Mutating a nanobody against an ABM domain-containing protein

The target is an ABM domain-containing protein, and the binder is a nanobody, a single antibody domain.

Target sequence: MIRVLIERHIAETLESAYEVRARKVLQQAVSAPGFISGETLVDARDPNHRLTLSNWRSEMDWDHWYRSEERKELMAELVPMMDQDETITVLFQS

Starting nanobody: QVQLQESGGGLVQAGGSLRLSCAASGRIFSRLRMGWYRQAPGKERELVATINSKGAAYYADSVRGRFTIARDNAKNTVYLQMNSLNPEDTAVYYCNAYLFPGSTGSRYHYWGQGTQVTVSS

Numbering runs sequentially along each chain, without an antibody scheme. The site is mostly loops, around target A11–L14, D46–N48 and M82–D85, bordered by strand residue H9 and helical A17, R21 and V79–M81. It offers acidic side chains, exposed backbone and hydrophobic patches.

All structures and binding effects here are predictions; none comes from measurement. Each round mutates the template, the best design so far. Residues belong to the binder unless marked as the target's.

1. Problem: What happens to binding with S53T+G102P+R107K? Solution: It probably stays level, so the template stands. In CDR3, K107 keeps arginine's salt bridge to target D46 and adds target E12 and N48 as partners. However, N52 loses its hydrogen bond to target M82. T53 makes no steady contact, and P102 only grazes target Q84.

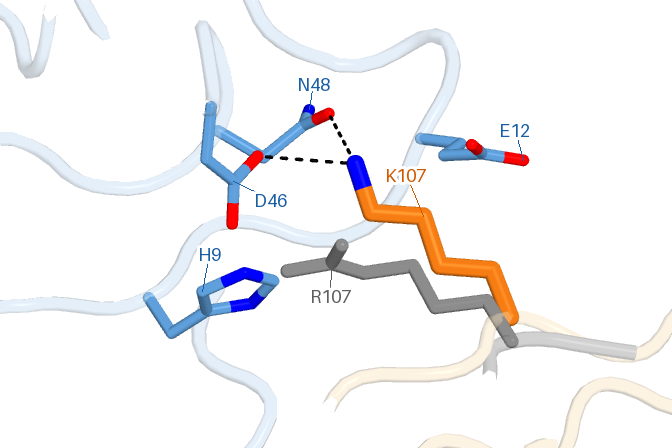
R107K near target E12, D46 and N48, with the old side chain gray, the new one orange and target residues blue. Only one of the repeated predictions is pictured each time, with dashes for its possible hydrogen bonds; a bond that most other predictions lack is treated as absent in the text.

2. Problem: Consider A56Y+F100R+R107K. Does it raise, lower or preserve predicted binding? Solution: It preserves it, and nothing is kept. Y56 in CDR2 covers target V79 and P80, as alanine does. R100 trades phenylalanine's packing on target D83 and Q84 for a hydrogen bond to target H9 and a salt bridge to target D46, apparently an even exchange.

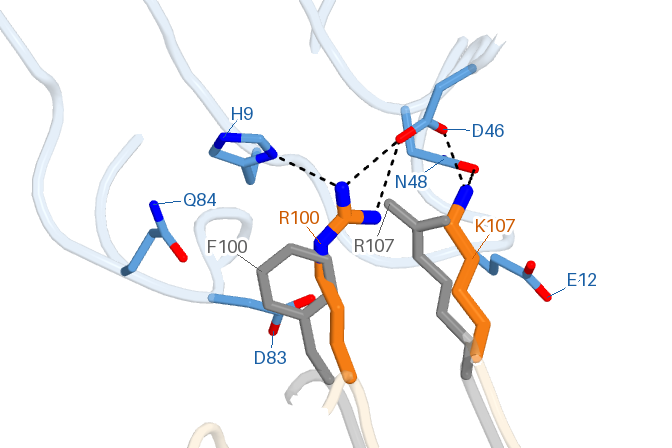
F100R+R107K among target H9, E12, D46 and D83.

3. Problem: How would binding shift with A57V+Y98W+R107K+H109P? Solution: It would likely weaken sharply, and no reliable pose emerges. In the template, Y98 and H109 both rest on target E12. Tryptophan may crowd that spot, and proline cannot supply histidine's hydrogen bond, but the culprit is not isolated.

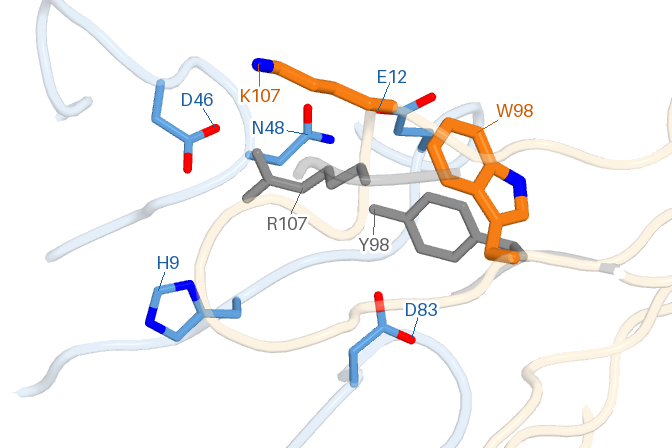
Y98W+R107K laid onto the template's pose, near target E12 and D46.

4. Problem: Does binding go down after G102P+R107K? Solution: No, it is predicted to stay level, leaving the template unchanged. K107 again pairs with target E12 and D46, and framework L47 gains packing on target L14, while N52 loses its bond to target M82. Comparison with round 1 suggests S53T matters little.

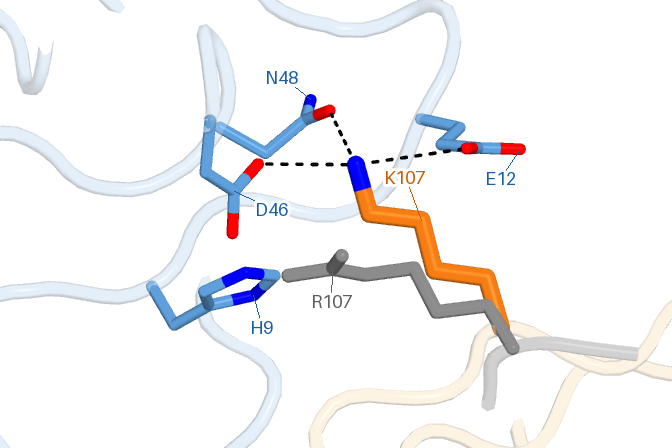
R107K beside target E12, D46 and N48.

5. Problem: Where does R33K+N52D+Y58H stand relative to the template? Solution: Far behind in predicted binding, with no dependable pose. R33 in CDR1 normally bonds to the backbone of target P80 and M82 and pairs with target D83. Lysine keeps the charge but lacks arginine's spread of hydrogen-bond donors. D52 brings negative charge toward an acidic loop, and H58 offers less hydrophobic surface. Any could contribute.

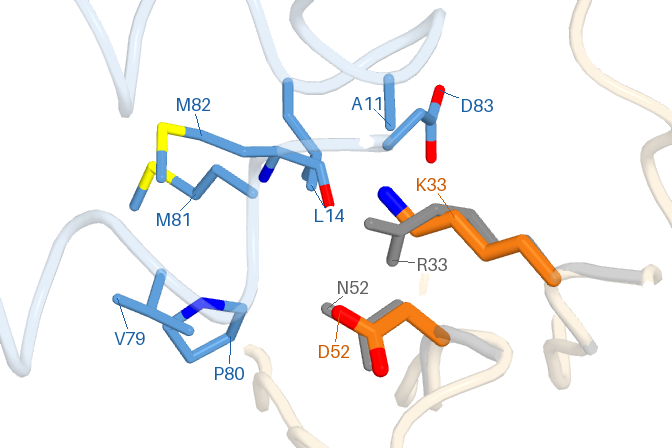
R33K+N52D laid onto the template's pose, near target V79–D83.

6. Problem: Is R33N+A56L+Y98F a gain or a loss? Solution: Seemingly a large loss, and the model cannot place the binder confidently. Asparagine is short and neutral, so it cannot reproduce R33's salt bridge to target D83. That is a plausible cause, though the mutations facing target P80 and E12 may share the blame.

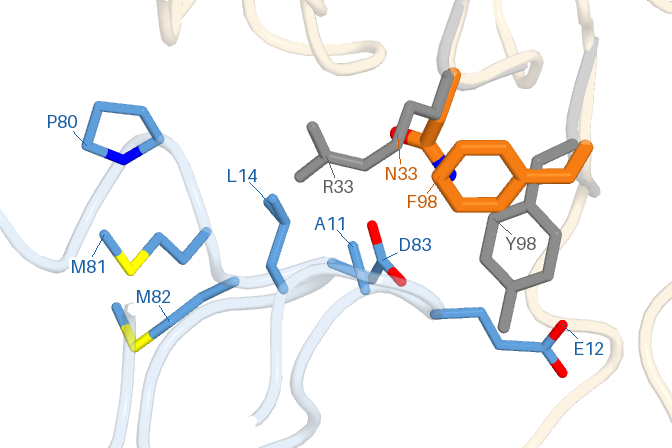
R33N+Y98F laid onto the template's pose, near target E12, P80 and D83.

7. Problem: What happens to binding with N52M+K54Y+Y98R? Solution: It probably deteriorates severely, and the pose is uncertain. Methionine lacks the amide with which N52 bonds to the backbone of target V79 and M82. Tyrosine cannot replace K54's salt bridge to target D85, and R98 removes the ring lying against target E12.

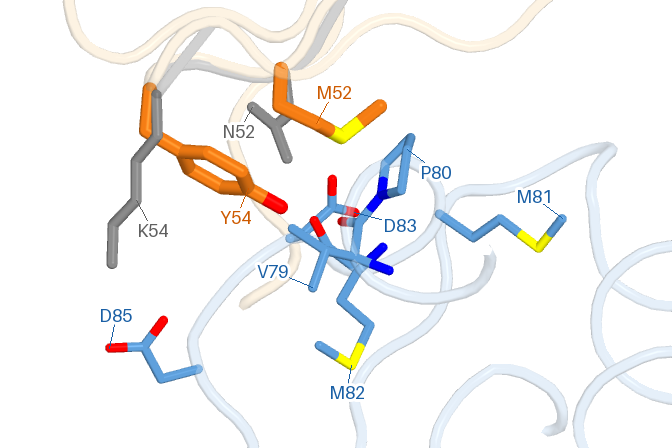
K54Y+N52M laid onto the template's pose, near target V79, M82 and D85.

8. Problem: Consider T50I+N52T+Y58I. Does it raise, lower or preserve predicted binding? Solution: It lowers it greatly, leaving no credible pose. Y58 ordinarily lies on target L14 and M81, and T50 just brushes that leucine. Extra hydrophobic branching in CDR2 apparently cannot compensate for losing both a flat ring and N52's amide.

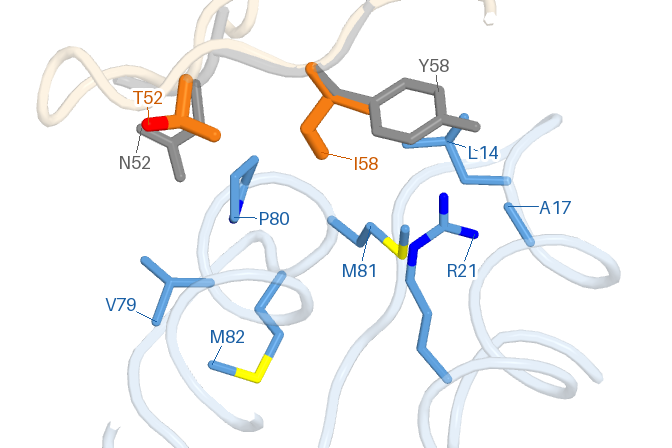
Y58I+N52T laid onto the template's pose, near target L14, V79 and M81.

9. Problem: How would binding shift with I28T+N52T+F100Y+R107K? Solution: It would likely weaken, so the template stays. T52 touches target P80 but makes neither of asparagine's backbone bonds, and packing by A56 on target V79 and Y98 on target E12 disappears. These losses seem to outweigh Y100's new hydrogen bond to target H9. K107 pairs with target E12 instead of D46, while position 28 stays off the interface.

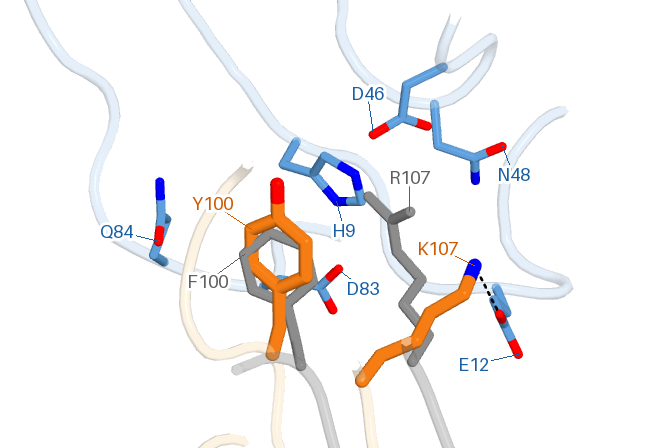
F100Y+R107K among target H9, E12, D83 and Q84.

10. Problem: Does binding go down after A56Y+F100R? Solution: No, it is expected to hold level, and neither mutation is kept. R100 gives up the ring's packing for a salt bridge to target D46, while R107 picks up target E12 and N48. Comparison with round 2 suggests either basic residue serves at 107.

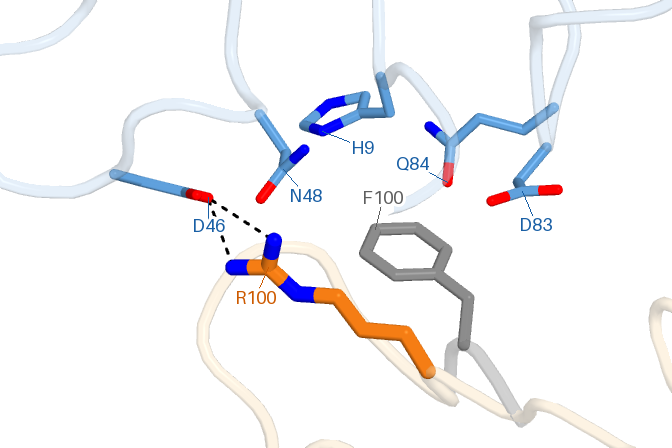
F100R near target H9, D46 and D83.

11. Problem: Where does A56R+Y58F+F100L stand relative to the template? Solution: Well behind, by prediction, and without a trustworthy pose. R56 puts a charge where alanine meets hydrophobic target V79 and P80. F58 lacks tyrosine's hydroxyl, and L100 removes the ring beside target H9. Their effects cannot be separated.

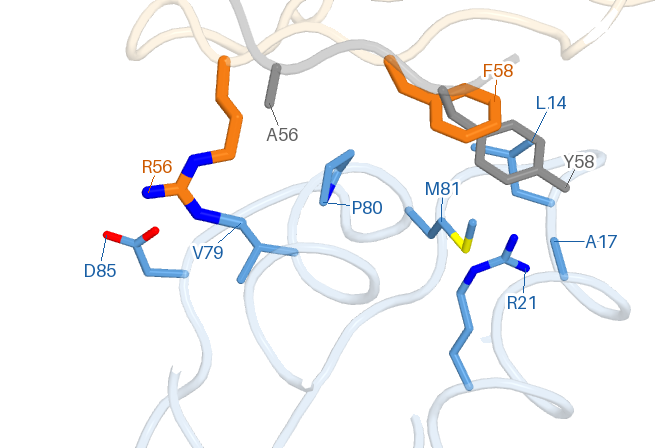
Y58F+A56R near target L14, V79, P80 and M81.

12. Problem: Is A56Y+Y98Q+F100Y a gain or a loss? Solution: Seemingly a gain, and it becomes the template. Q98 replaces packing on target E12 with a hydrogen bond to its backbone. Y100 keeps a ring against target H9 and Q84 and bonds to the histidine. Y56 covers target V79 and P80, and R107 switches from target D46 to D83. The added hydrogen bonds may explain the gain.

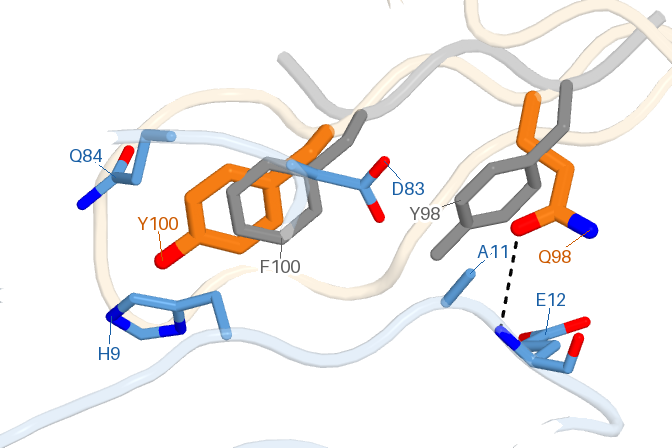
F100Y+Y98Q near target H9, E12 and Q84.

13. Problem: What happens to binding with Q98Y+Y100R+G102P+R107K? Solution: It probably improves, and all four carry forward. The restored Y98 lies on target A11 and E12. R100 keeps the bond to target H9 and pairs with target D46. K107 leaves target D83 for E12, D46 and N48, and Y58 gains target A17. Matching these acids with basic residues plausibly helps. Yet only P102, which grazes target Q84, separates this design from round 2's level variant, so the contacts explain the gain incompletely.

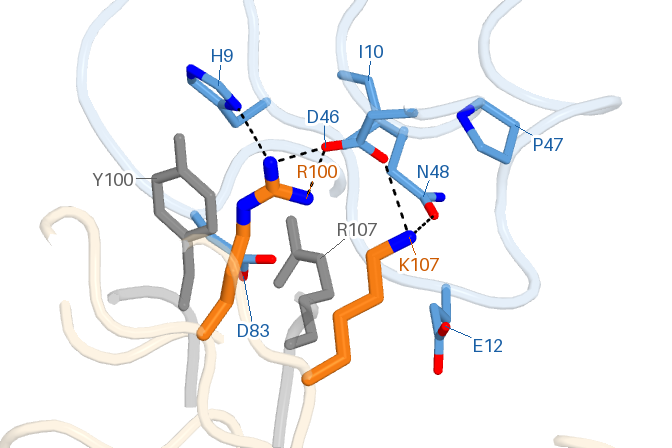
R107K+Y100R among target H9, E12, D46 and N48.

14. Problem: Consider R31K+S106E. Does it raise, lower or preserve predicted binding? Solution: It raises it, giving a new template. Neither position, in CDR1 and CDR3 respectively, touches the target steadily before or after, so contacts offer no explanation. An effect on loop shape is possible.

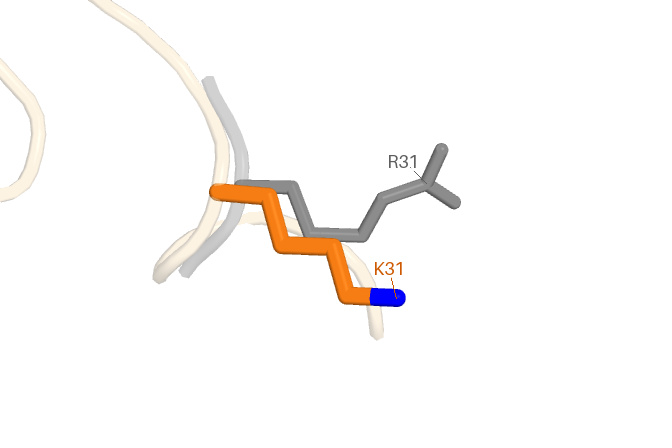
R31K, with no target residue close enough to be drawn.

15. Problem: How would binding shift with R33D+Y98R? Solution: It would likely weaken drastically, with no reliable pose. D33 reverses the charge facing target D83 and cannot donate R33's hydrogen bonds. Arginine at 98 apparently offers no rescue, and it removes a ring resting on target A11, E12 and D83.

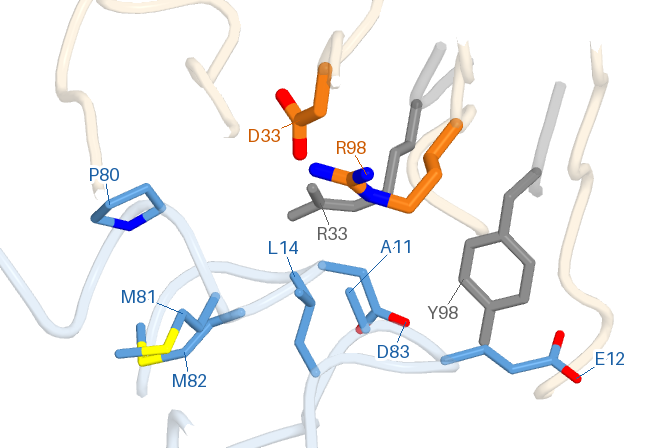
R33D+Y98R near target A11, E12 and D83.

16. Problem: Does binding go down after R33F+N52M+Y58E+Y98H? Solution: Yes, steeply in the prediction, and the pose is unresolved. F33 and M52 have no side-chain donors for the target's backbone, while E58 brings charge to the hydrophobic patch of target L14, A17 and M81. With Y98 also replaced, no single cause stands out.

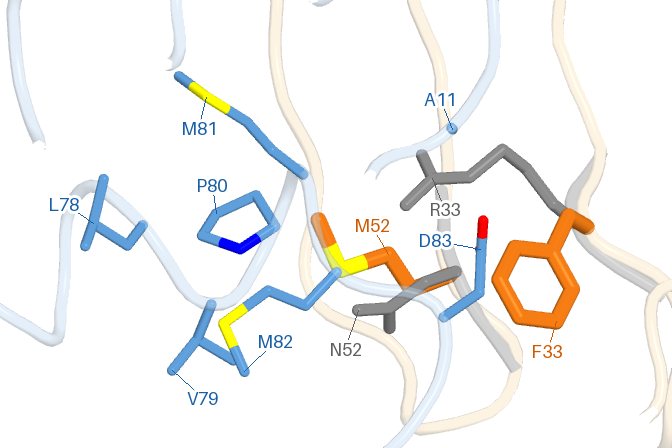
R33F+N52M laid onto the template's pose, near target V79–D83.

17. Problem: Where does N52T+K54R stand relative to the template? Solution: Far behind in predicted binding. R54 preserves the salt bridge to target D85, but T52 loses both backbone bonds, as in round 9. R33 also lets go of target D83, and K107 of target D46 and N48, despite new contacts by Y58, Y98 and R100. N52T is the likelier cause, though it is never tested alone.

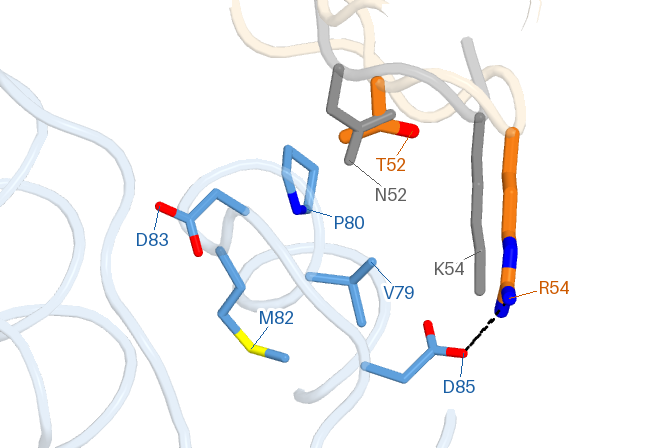
N52T+K54R near target V79, M82 and D85.

18. Problem: Is R33V+Y56L+A57I+R100L a gain or a loss? Solution: Seemingly a heavy loss, with no convincing pose. V33 cannot make arginine's polar contacts, and L100 cannot keep the template's hydrogen bond to target Q84. L56 and I57 also reshape the surface facing target P80. Hydrophobic side chains seem poor substitutes at the polar positions.

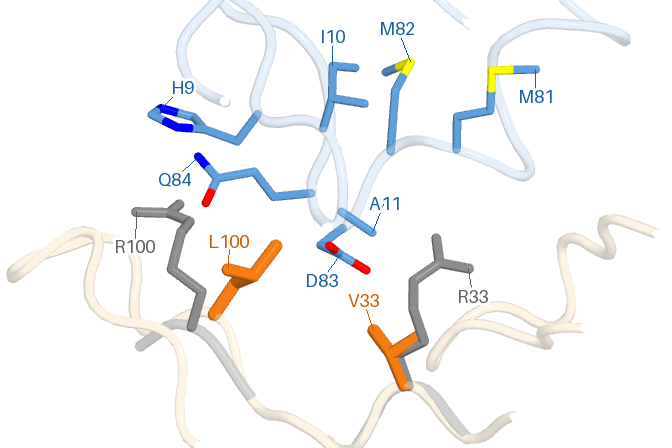
R33V+R100L laid onto the template's pose, near target H9, M82, D83 and Q84.

The best design comes from round 14 and carries R31K+A56Y+F100R+G102P+S106E+R107K. Its predicted binding is far better than the start's, with a confidently modelled interface.

Final nanobody: QVQLQESGGGLVQAGGSLRLSCAASGRIFSKLRMGWYRQAPGKERELVATINSKGYAYYADSVRGRFTIARDNAKNTVYLQMNSLNPEDTAVYYCNAYLRPPSTGEKYHYWGQGTQVTVSS

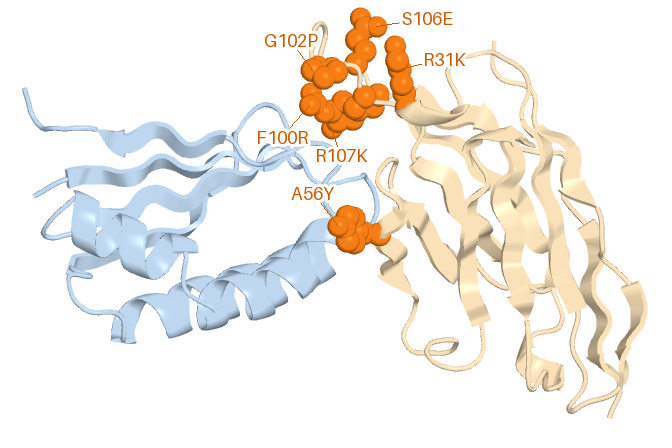
The final complex, with the target pale blue, the binder pale orange and side chains differing from the start as orange spheres.

The predictions favor keeping R33 and N52 as hydrogen-bond donors to the target backbone at V79, P80 and M82, with R33 also pairing with target D83. They favor tyrosine at 58 over target L14, A17 and M81. Every variant replacing one of these three fares worse, though always alongside other mutations.

Around that core, the favored design has Y56 on target V79 and P80, K54 against target D85, Y37 bonding to target T13, and H109 bonding to target E12. CDR3 allows some choice: tyrosine or glutamine at 98, tyrosine or arginine at 100 beside target H9, and a basic residue at 107 for the nearby acids. The predictions argue against stripping donors from the backbone contacts, placing acids at 33, 52 or 58, and assuming that a similar side chain can stand in for R33 or N52.